Designing a minibinder for caffeic acid 3-O-methyltransferase-like

The target is a caffeic acid 3-O-methyltransferase-like protein from Impatiens glandulifera, and the sequence used may be just one domain of it. Its site is a largely helical surface with flanking loops, combining aromatic and aliphatic side chains with polar and charged ones.

Target sequence: MAQANNDISLRIIEDKEEENRAYATQLLTSLSLPMTMQAAIDLNVFEIISKAGHGVMLSPLEIVSEIPCKNPIAHVMLERILKLLTSFNVLTTTTTNGEPRYGLAPVAKYFVKNEEGVSFAPFMTAFHDKVMVGSWYHLKKSVVEGGVLIQGTMTCSIEPC

Starting binder, 88 residues: GILEKILIAILILILAAIPKYLKSGSVSKEDQKRAFKRLIKFFEFMAKITDDEKVKKKAKEMIKYLKENEDEPLEDVVKFLIKVLDKL

Backbone model:
């Protein structure tokens, strides 16, 4: 009885450590998915697939044909984007005649305009604007250099703190 | 809801760092003008998606302010936005 309870406690602790390690890995890699999503939004990928019809899946070449582009091998880099989005369950994939085809997973519908012309894409695009992204590199300076009033006293903007 | 609070919190953190970024000298006038348009779009969509009347009112207030102050320095606009958003 006491040994069985200790074994359960050990498994709970080990599961918690595995959960924490998985979360740490997610934190480490979390920039890649949103930035890849932004590229897909900029290329109109979600809208192109959606316009093709409910449940329709398109090859990389079919998607590229709707993108204004002069690169004859554009589909090569596009498919790398599509594969990453598929690995995160943003897109779905199937293989027809040895060629992968890509469709929208349920989450992708939030990045396609609804009948009112609304989606989450503008929020993501705003966060990923060059100015917005660039500001993150200055977050440390915002903390350590000061210049913000605290309790009615101006803090000194001396670098470093 | 929770979605609005998360989006606003992220936006405030970004906006708070913009003055330091602008002082770096690497932000063009075109980049600043585009950032204005992104902020307007952000609040336009926020006003459309939110069920929270307080958030909707503030989003509409931000849209009006941004449209009326497009020629103002981005640094001054950002400081105003933070002041209003912190009250949410």
């Amino acid at each position: 009885m006491a040994q069985a309870n200790n074994d359960i406690s050990l498994r709970i602790i080990e599961d918690k450590e595995e959960e924490n390690r998985a979360y740490a890995t997610q934190l480490l890699t979390s920039l890649s998915l949103p930035m890849t999503m932004q590229a897909a939004i900029d290329l109109n990928v979600f809208e192109i697939i959606s316009k093709a019809g409910h449940g329709v899946m398109l090859s990389p070449l079919e998607i590229v044909s709707e993108i204004p582009c002069k690169n004859p091998i554009a589909h090569v880099m596009l498919e790398r984007i599509l594969k990453l989005l598929t690995s995160f369950n943003v897109l779905t994939t199937t293989t027809t005649n040895g060629e992968p085809r890509y469709g929208l997973a349920p989450v992708a519908k939030y990045f396609v305009k609804n009948e009112e012309g609304v989606s989450f894409a503008p929020f993501m695009t705003a966060f990923h604007d060059k100015v917005m992204v660039g500001s993150w590199y200055h977050l440390k300076k915002s903390v350590v250099e000061g210049g913000v009033l605290i309790q009615g006293t101006m803090t000194c903007s001396i670098e470093p703190c | 809801g929770i979605l609005e609070k998360i989006l606003i919190a992220i936006l405030i953190l970004i906006l708070a760092a913009i003055p330091k970024y602008l002082k770096s000298g690497s932000v063009s006038k075109e980049d600043q003008k585009r950032a204005f348009k992104r902020l307007i779009k952000f609040f336009e969509f926020m006003a459309k998606i939110t069920d929270d009347e307080k958030v909707k009112k503030k989003a509409k207030e931000m849209i009006k302010y941004l449209k009326e102050n497009e020629d103002e320095p981005l640094e001054d606009v950002v400081k105003f936005l933070i002041k209003v958003l912190d009250k949410l």

All structures and binding outcomes described here are computed predictions, not laboratory measurements. The starting binder meets the target with its first and second helices. Each trial alters the working design, meaning the best design so far, and is compared with it.

Trial 1. Q: What happens with asparagine in place of the binder's Leu7 and valine in place of its Leu11? A: The calculation strongly disfavors the pair, and neither change is kept. In the first helix, Leu7 rests against the target's Phe123 and Phe127, while Leu11 only grazes Phe127. The variant has no reliable placement on the target, so its contacts cannot be read. A polar amide is a poor substitute for leucine against aromatic rings, which makes Asn7 the likelier cause, though the changes are not tested separately.

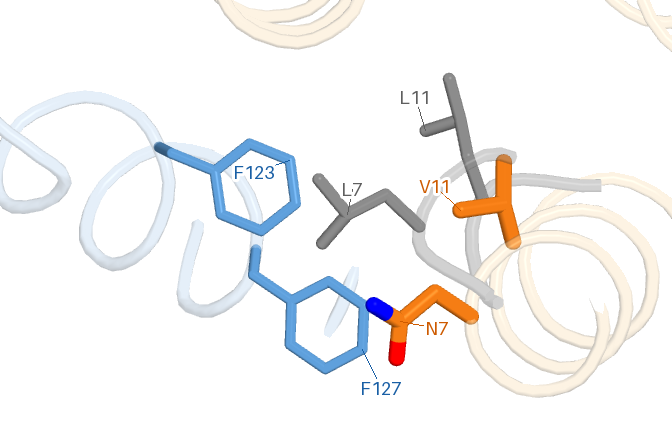
Asparagine in place of Leu7 and valine in place of Leu11 near the target's Phe123 and Phe127, with old side chains gray, new ones orange and target residues blue. In every panel, a dashed line is a polar contact in that particular model; some don't hold up in repeat predictions, and the text doesn't count them.

Trial 2. Q: How does the binder fare with lysine in place of Leu13 and isoleucine in place of Lys48? A: This variant is strongly disfavored, and the working design stands. Leu13, in the first helix, lies against the target's Trp136 and Leu139, and Lys48, in the second, touches the target's Val118. The model cannot dock the variant with confidence. Bringing a charge to a hydrophobic contact at position 13 may be costly, but a part for Ile48 cannot be excluded.

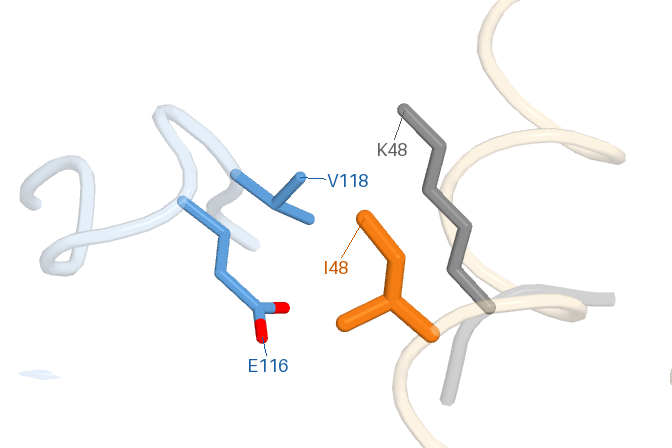
Isoleucine in place of Lys48, with the target's Glu116 and Val118.

Trial 3. Q: What comes of histidine in place of the binder's Tyr21 and phenylalanine in place of its Met46? A: The calculation is indifferent, so neither is adopted. His21, in the first helix, keeps tyrosine's contacts with the target's Val131, Gly134, Ser135 and His138, and adds a hydrogen bond to His138. In the second helix, Met46 sits against the target's Phe123, which the stiffer Phe46 hardly reaches. A gain at one position could be cancelling a loss at the other.

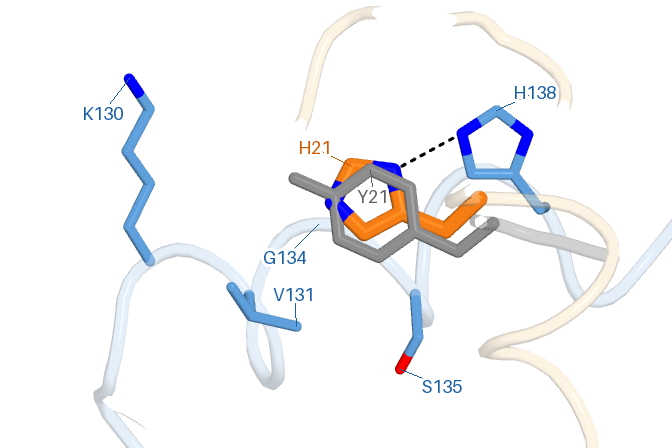
Histidine in place of Tyr21, with the target's Lys130, Val131, Gly134, Ser135 and His138.

Trial 4. Q: What about tyrosine in place of the binder's Leu11 and leucine in place of its Asp31? A: The prediction goes heavily against them, and both are dropped. Asp31, in the second helix, forms a salt bridge with the target's Lys130, and Leu11 lies at the margin of the target's Phe127. No dependable complex emerges for the variant. Leucine cannot supply the charge pairing, and a bulky tyrosine might crowd the interface, so either could be responsible.

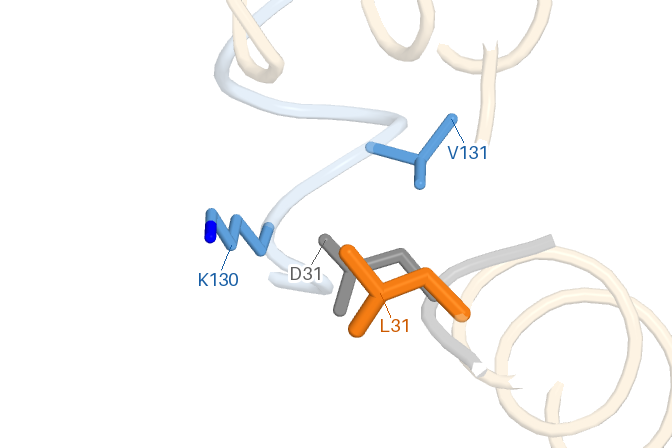
Leucine in place of Asp31 near the target's Lys130 and Val131, with the variant laid onto the earlier design's pose.

Trial 5. Q: What follows from leucine in place of the binder's Ile18 and histidine in place of its Tyr21? A: The calculation favors this pair, and both enter the working design. Leu18 touches the target's Val131, just as isoleucine does. His21 again preserves the ring's contacts and hydrogen-bonds to the target's His138. Histidine seems suited to this partly polar spot, and leucine generally fits a helix better than isoleucine, but the credit belongs to the pair.

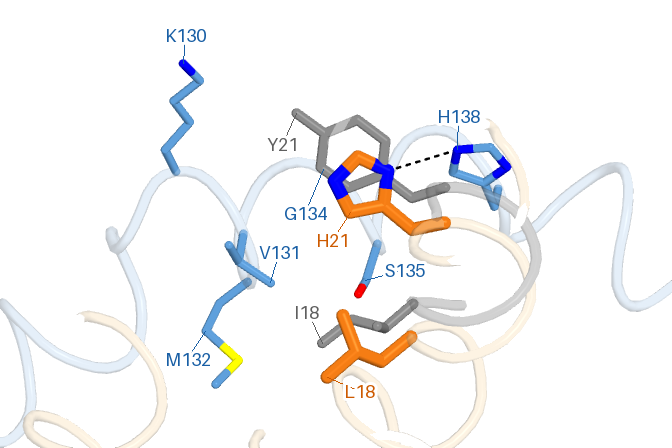
Leucine in place of Ile18 and histidine in place of Tyr21, with target residues including Val131, Met132, Ser135 and His138.

Trial 6. Q: How does the design respond to alanine in place of Phe45 and valine in place of Ile63? A: The combination is favored and carried forward. Phe45, in the second helix, contacts the target's Val118, Pro122 and Phe123. Ala45 retains Pro122 and Phe123, while the binder's nearby Ile49 now reaches Val118 and Phe120. Removing the large ring may let this part of the helix settle closer. Position 63, in the third helix, has no lasting target contact with either residue, although an effect through the binder's fold is possible.

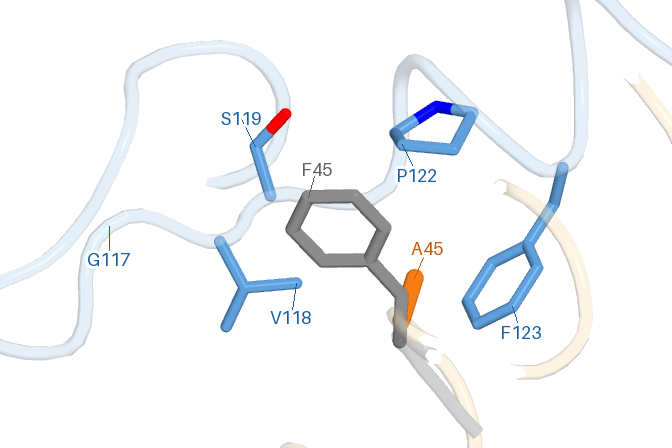
Alanine in place of Phe45, with target residues including Val118, Pro122 and Phe123.

Trial 7. Q: What is the effect of glutamine in place of the binder's His21 and glycine in place of its Leu22? A: The result is about even, and the working design is retained. Gln21 gives up histidine's contacts with the target's Val131, Gly134, Ser135 and His138, and Gly22 loses leucine's faint touch on Val131. Meanwhile the binder's Leu15 meets the target's Met132, Pro19 meets His138, and Leu18 makes a backbone hydrogen bond with Val148. The first helix appears to rearrange, perhaps making up for the loss.

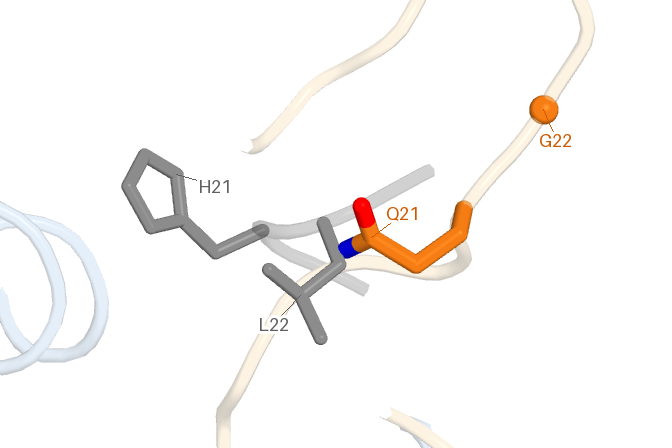
Glutamine in place of His21 and glycine in place of Leu22, with the old binder laid onto the new pose and no target residue near enough to draw.

Trial 8. Q: What does asparagine in place of the binder's Ile14 do? A: It is neither favored nor disfavored, and isoleucine stays. Ile14, in the first helix, nestles against the target's Phe127, Met132 and Trp136. Asn14 loses Phe127 but keeps the others, and adds hydrogen bonds to Ser135 and the backbone of Met132. These polar partners probably compensate for the reduced hydrophobic contact.

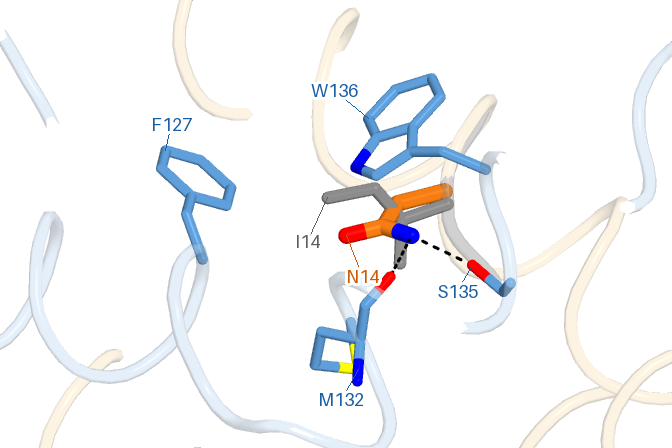
Asparagine in place of Ile14, with the target's Phe127, Met132, Ser135 and Trp136.

Trial 9. Q: How does threonine in place of the binder's Ser24 compare? A: The calculation rates the two alike, so serine remains. Both residues only brush the target's His138 from the end of the first helix. An extra methyl group at this fringe apparently has little to engage.

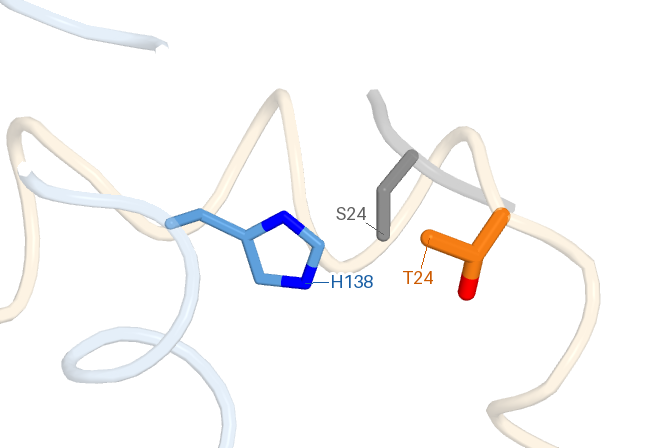
Threonine in place of Ser24, with the target's His138.

Trial 10. Q: What results from leucine in place of the binder's Ala17? A: Leucine is favored by the calculation and joins the working design. In the design being altered, Ala17 of the first helix contacts only the target's Ser135, whereas Leu17 also extends to Leu139. The target's Leu149 gains a backbone hydrogen bond with the binder's Ala16, and contacts with its Lys79 and Ile82. The binder's Leu13 lets go of Leu139, and its Ile14 loses a backbone hydrogen bond to Ser135. This change is made alone, so the predicted gain is its own, plausibly from filling hydrophobic space that alanine leaves open.

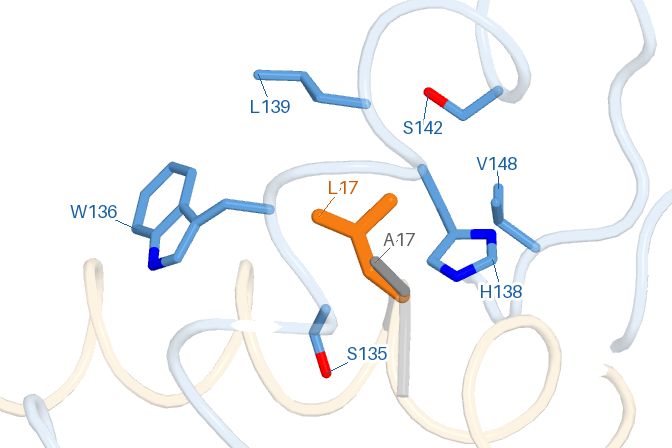
Leucine in place of Ala17, with target residues including Ser135, Trp136 and Leu139.

Trial 11. Q: What happens with proline in place of the binder's Ala16 and lysine in place of its Arg38? A: The calculation disfavors them, and both are set aside. Pro16 loses alanine's backbone hydrogen bond with the target's Leu149 and only skims Val148 and Leu149. Lys38, in the second helix, keeps arginine's contacts with the target's Thr125 and Ala126 and its salt bridge to Asp129. The binder's Ile14 also parts from the target's Phe127, and Leu39 from Met132. Proline lacks a backbone NH and tends to distort helices, so it is the more probable cause.

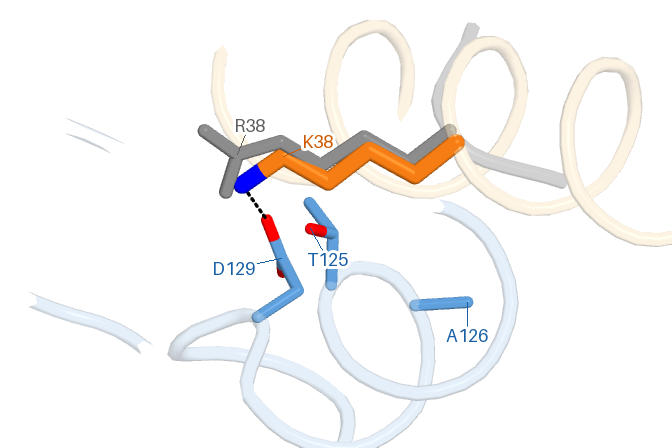
Lysine in place of Arg38, with the target's Thr125, Ala126 and Asp129.

Trial 12. Q: With Leu17 now present, how does asparagine in place of the binder's Ile14 fare? A: It comes out level again and is not taken up. Asn14 gives up isoleucine's contact with the target's Phe127, while hydrogen-bonding to Ser135, Trp136 and the backbone of Met132. Even this richer polar network seems only to match isoleucine's packing.

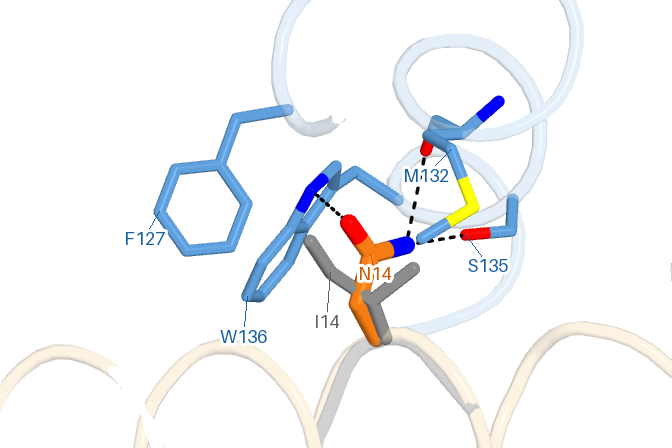
Asparagine in place of Ile14 in the Leu17 design, with the target's Phe127, Met132, Ser135 and Trp136.

Trial 13. Q: What comes of phenylalanine in place of the binder's Leu3 and tyrosine in place of its Phe42? A: The calculation shows no real preference, leaving the working design as it is. Phe3, early in the first helix, keeps leucine's contact with the target's Phe120 and adds Phe123. Tyr42, in the second helix, lies against the target's Phe123, Ala126 and Phe127 as phenylalanine does, with no hydrogen bond to the target from its hydroxyl. This aromatic patch may already be adequately covered.

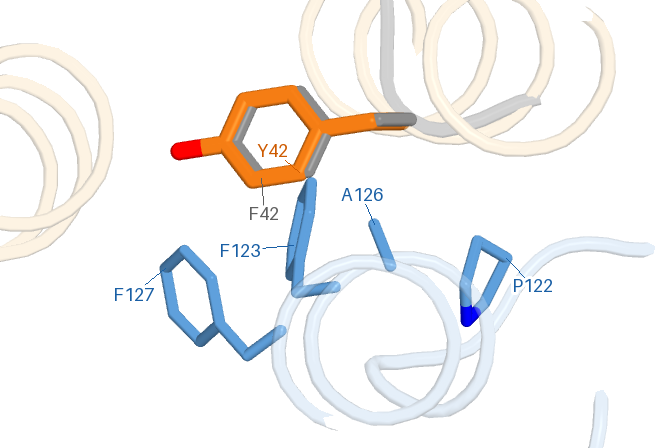
Tyrosine in place of Phe42, with the target's Pro122, Phe123, Ala126 and Phe127.

Trial 14. Q: What does threonine in place of Ser24 do in the current working design? A: Once more the outcome is neutral, and serine is kept. Either side chain makes only glancing contact with the target's His138, consistent with a peripheral position.

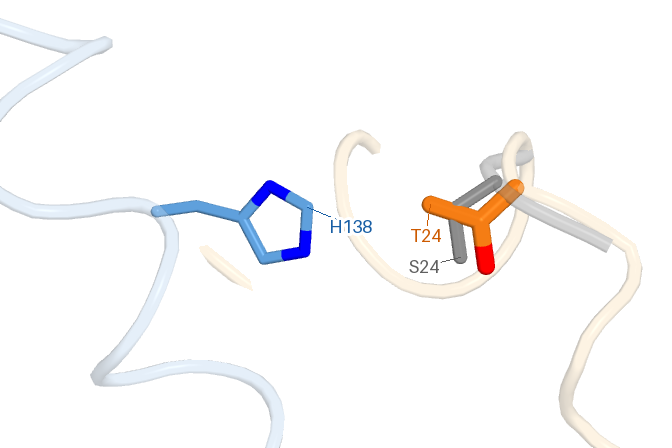
Threonine in place of Ser24 in the current design, beside the target's His138.

Trial 15. Q: How does the binder fare with valine in place of Pro19 and methionine in place of Lys20? A: Together they are favored, and both are kept. Val19 loses proline's contact with the target's Leu149. Met20 gives up lysine's salt bridge to the target's Glu145, stays against His138 and Lys141, and adds Ser142. The binder's Leu17 gains the target's Trp136 and Leu18 gains Met132. His21 trades its hydrogen bond with His138 for one to the backbone of Val131, and Ala16 loses its bond to Leu149. Removing proline may regularize the first helix, and methionine avoids a positive charge beside Lys141, but their contributions are not separated.

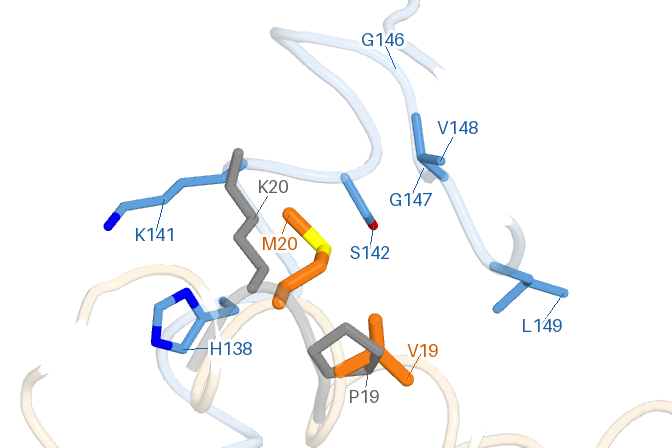
Valine in place of Pro19 and methionine in place of Lys20, with target residues including His138, Lys141, Ser142 and Leu149.

The design from trial 15 is the best overall. It carries Leu17, Leu18, Val19, Met20, His21, Ala45 and Val63. The calculation strongly favors it over the start and models its interface with confidence.

Final binder: GILEKILIAILILILALLVMHLKSGSVSKEDQKRAFKRLIKFFEAMAKITDDEKVKKKAKEMVKYLKENEDEPLEDVVKFLIKVLDKL

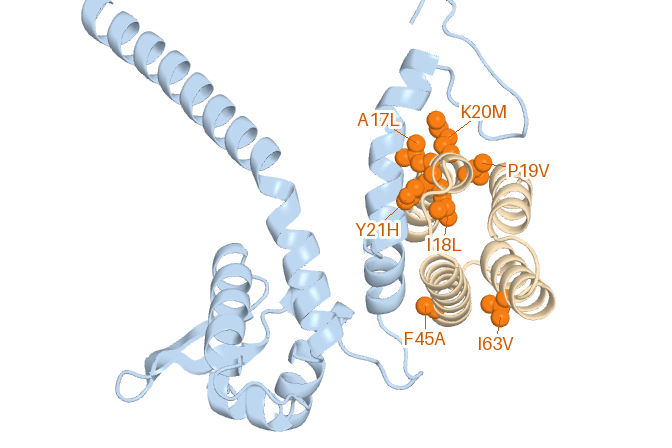
The whole final complex, with the target pale blue, the binder pale orange and side chains that differ from the start as orange spheres.

What does this target want from a binder? The predictions favor broad hydrophobic coverage by two helices. The binder's Leu3, Leu7, Ile10, Phe42, Met46 and Ile49 cover the target's Phe120, Phe123 and Phe127, while Leu13, Ile14, Leu17 and Leu18 cover Met132, Trp136 and Leu139. Leucine rather than alanine at position 17 is the only gain traced to a single change. Position 14 also accepts asparagine, probably because hydrogen-bond partners lie within reach.

Around this core, the favored designs have a small residue at binder position 45, methionine at 20 with valine at 19, and histidine at 21, though each arrives as part of a pair. They retain the binder's Asp31 opposite the target's Lys130, and Arg34 and Arg38 opposite its Asp129. Subject to the same caution about paired changes, the predictions argue against asparagine at 7, lysine at 13, proline at 16 and loss of the negative charge at 31.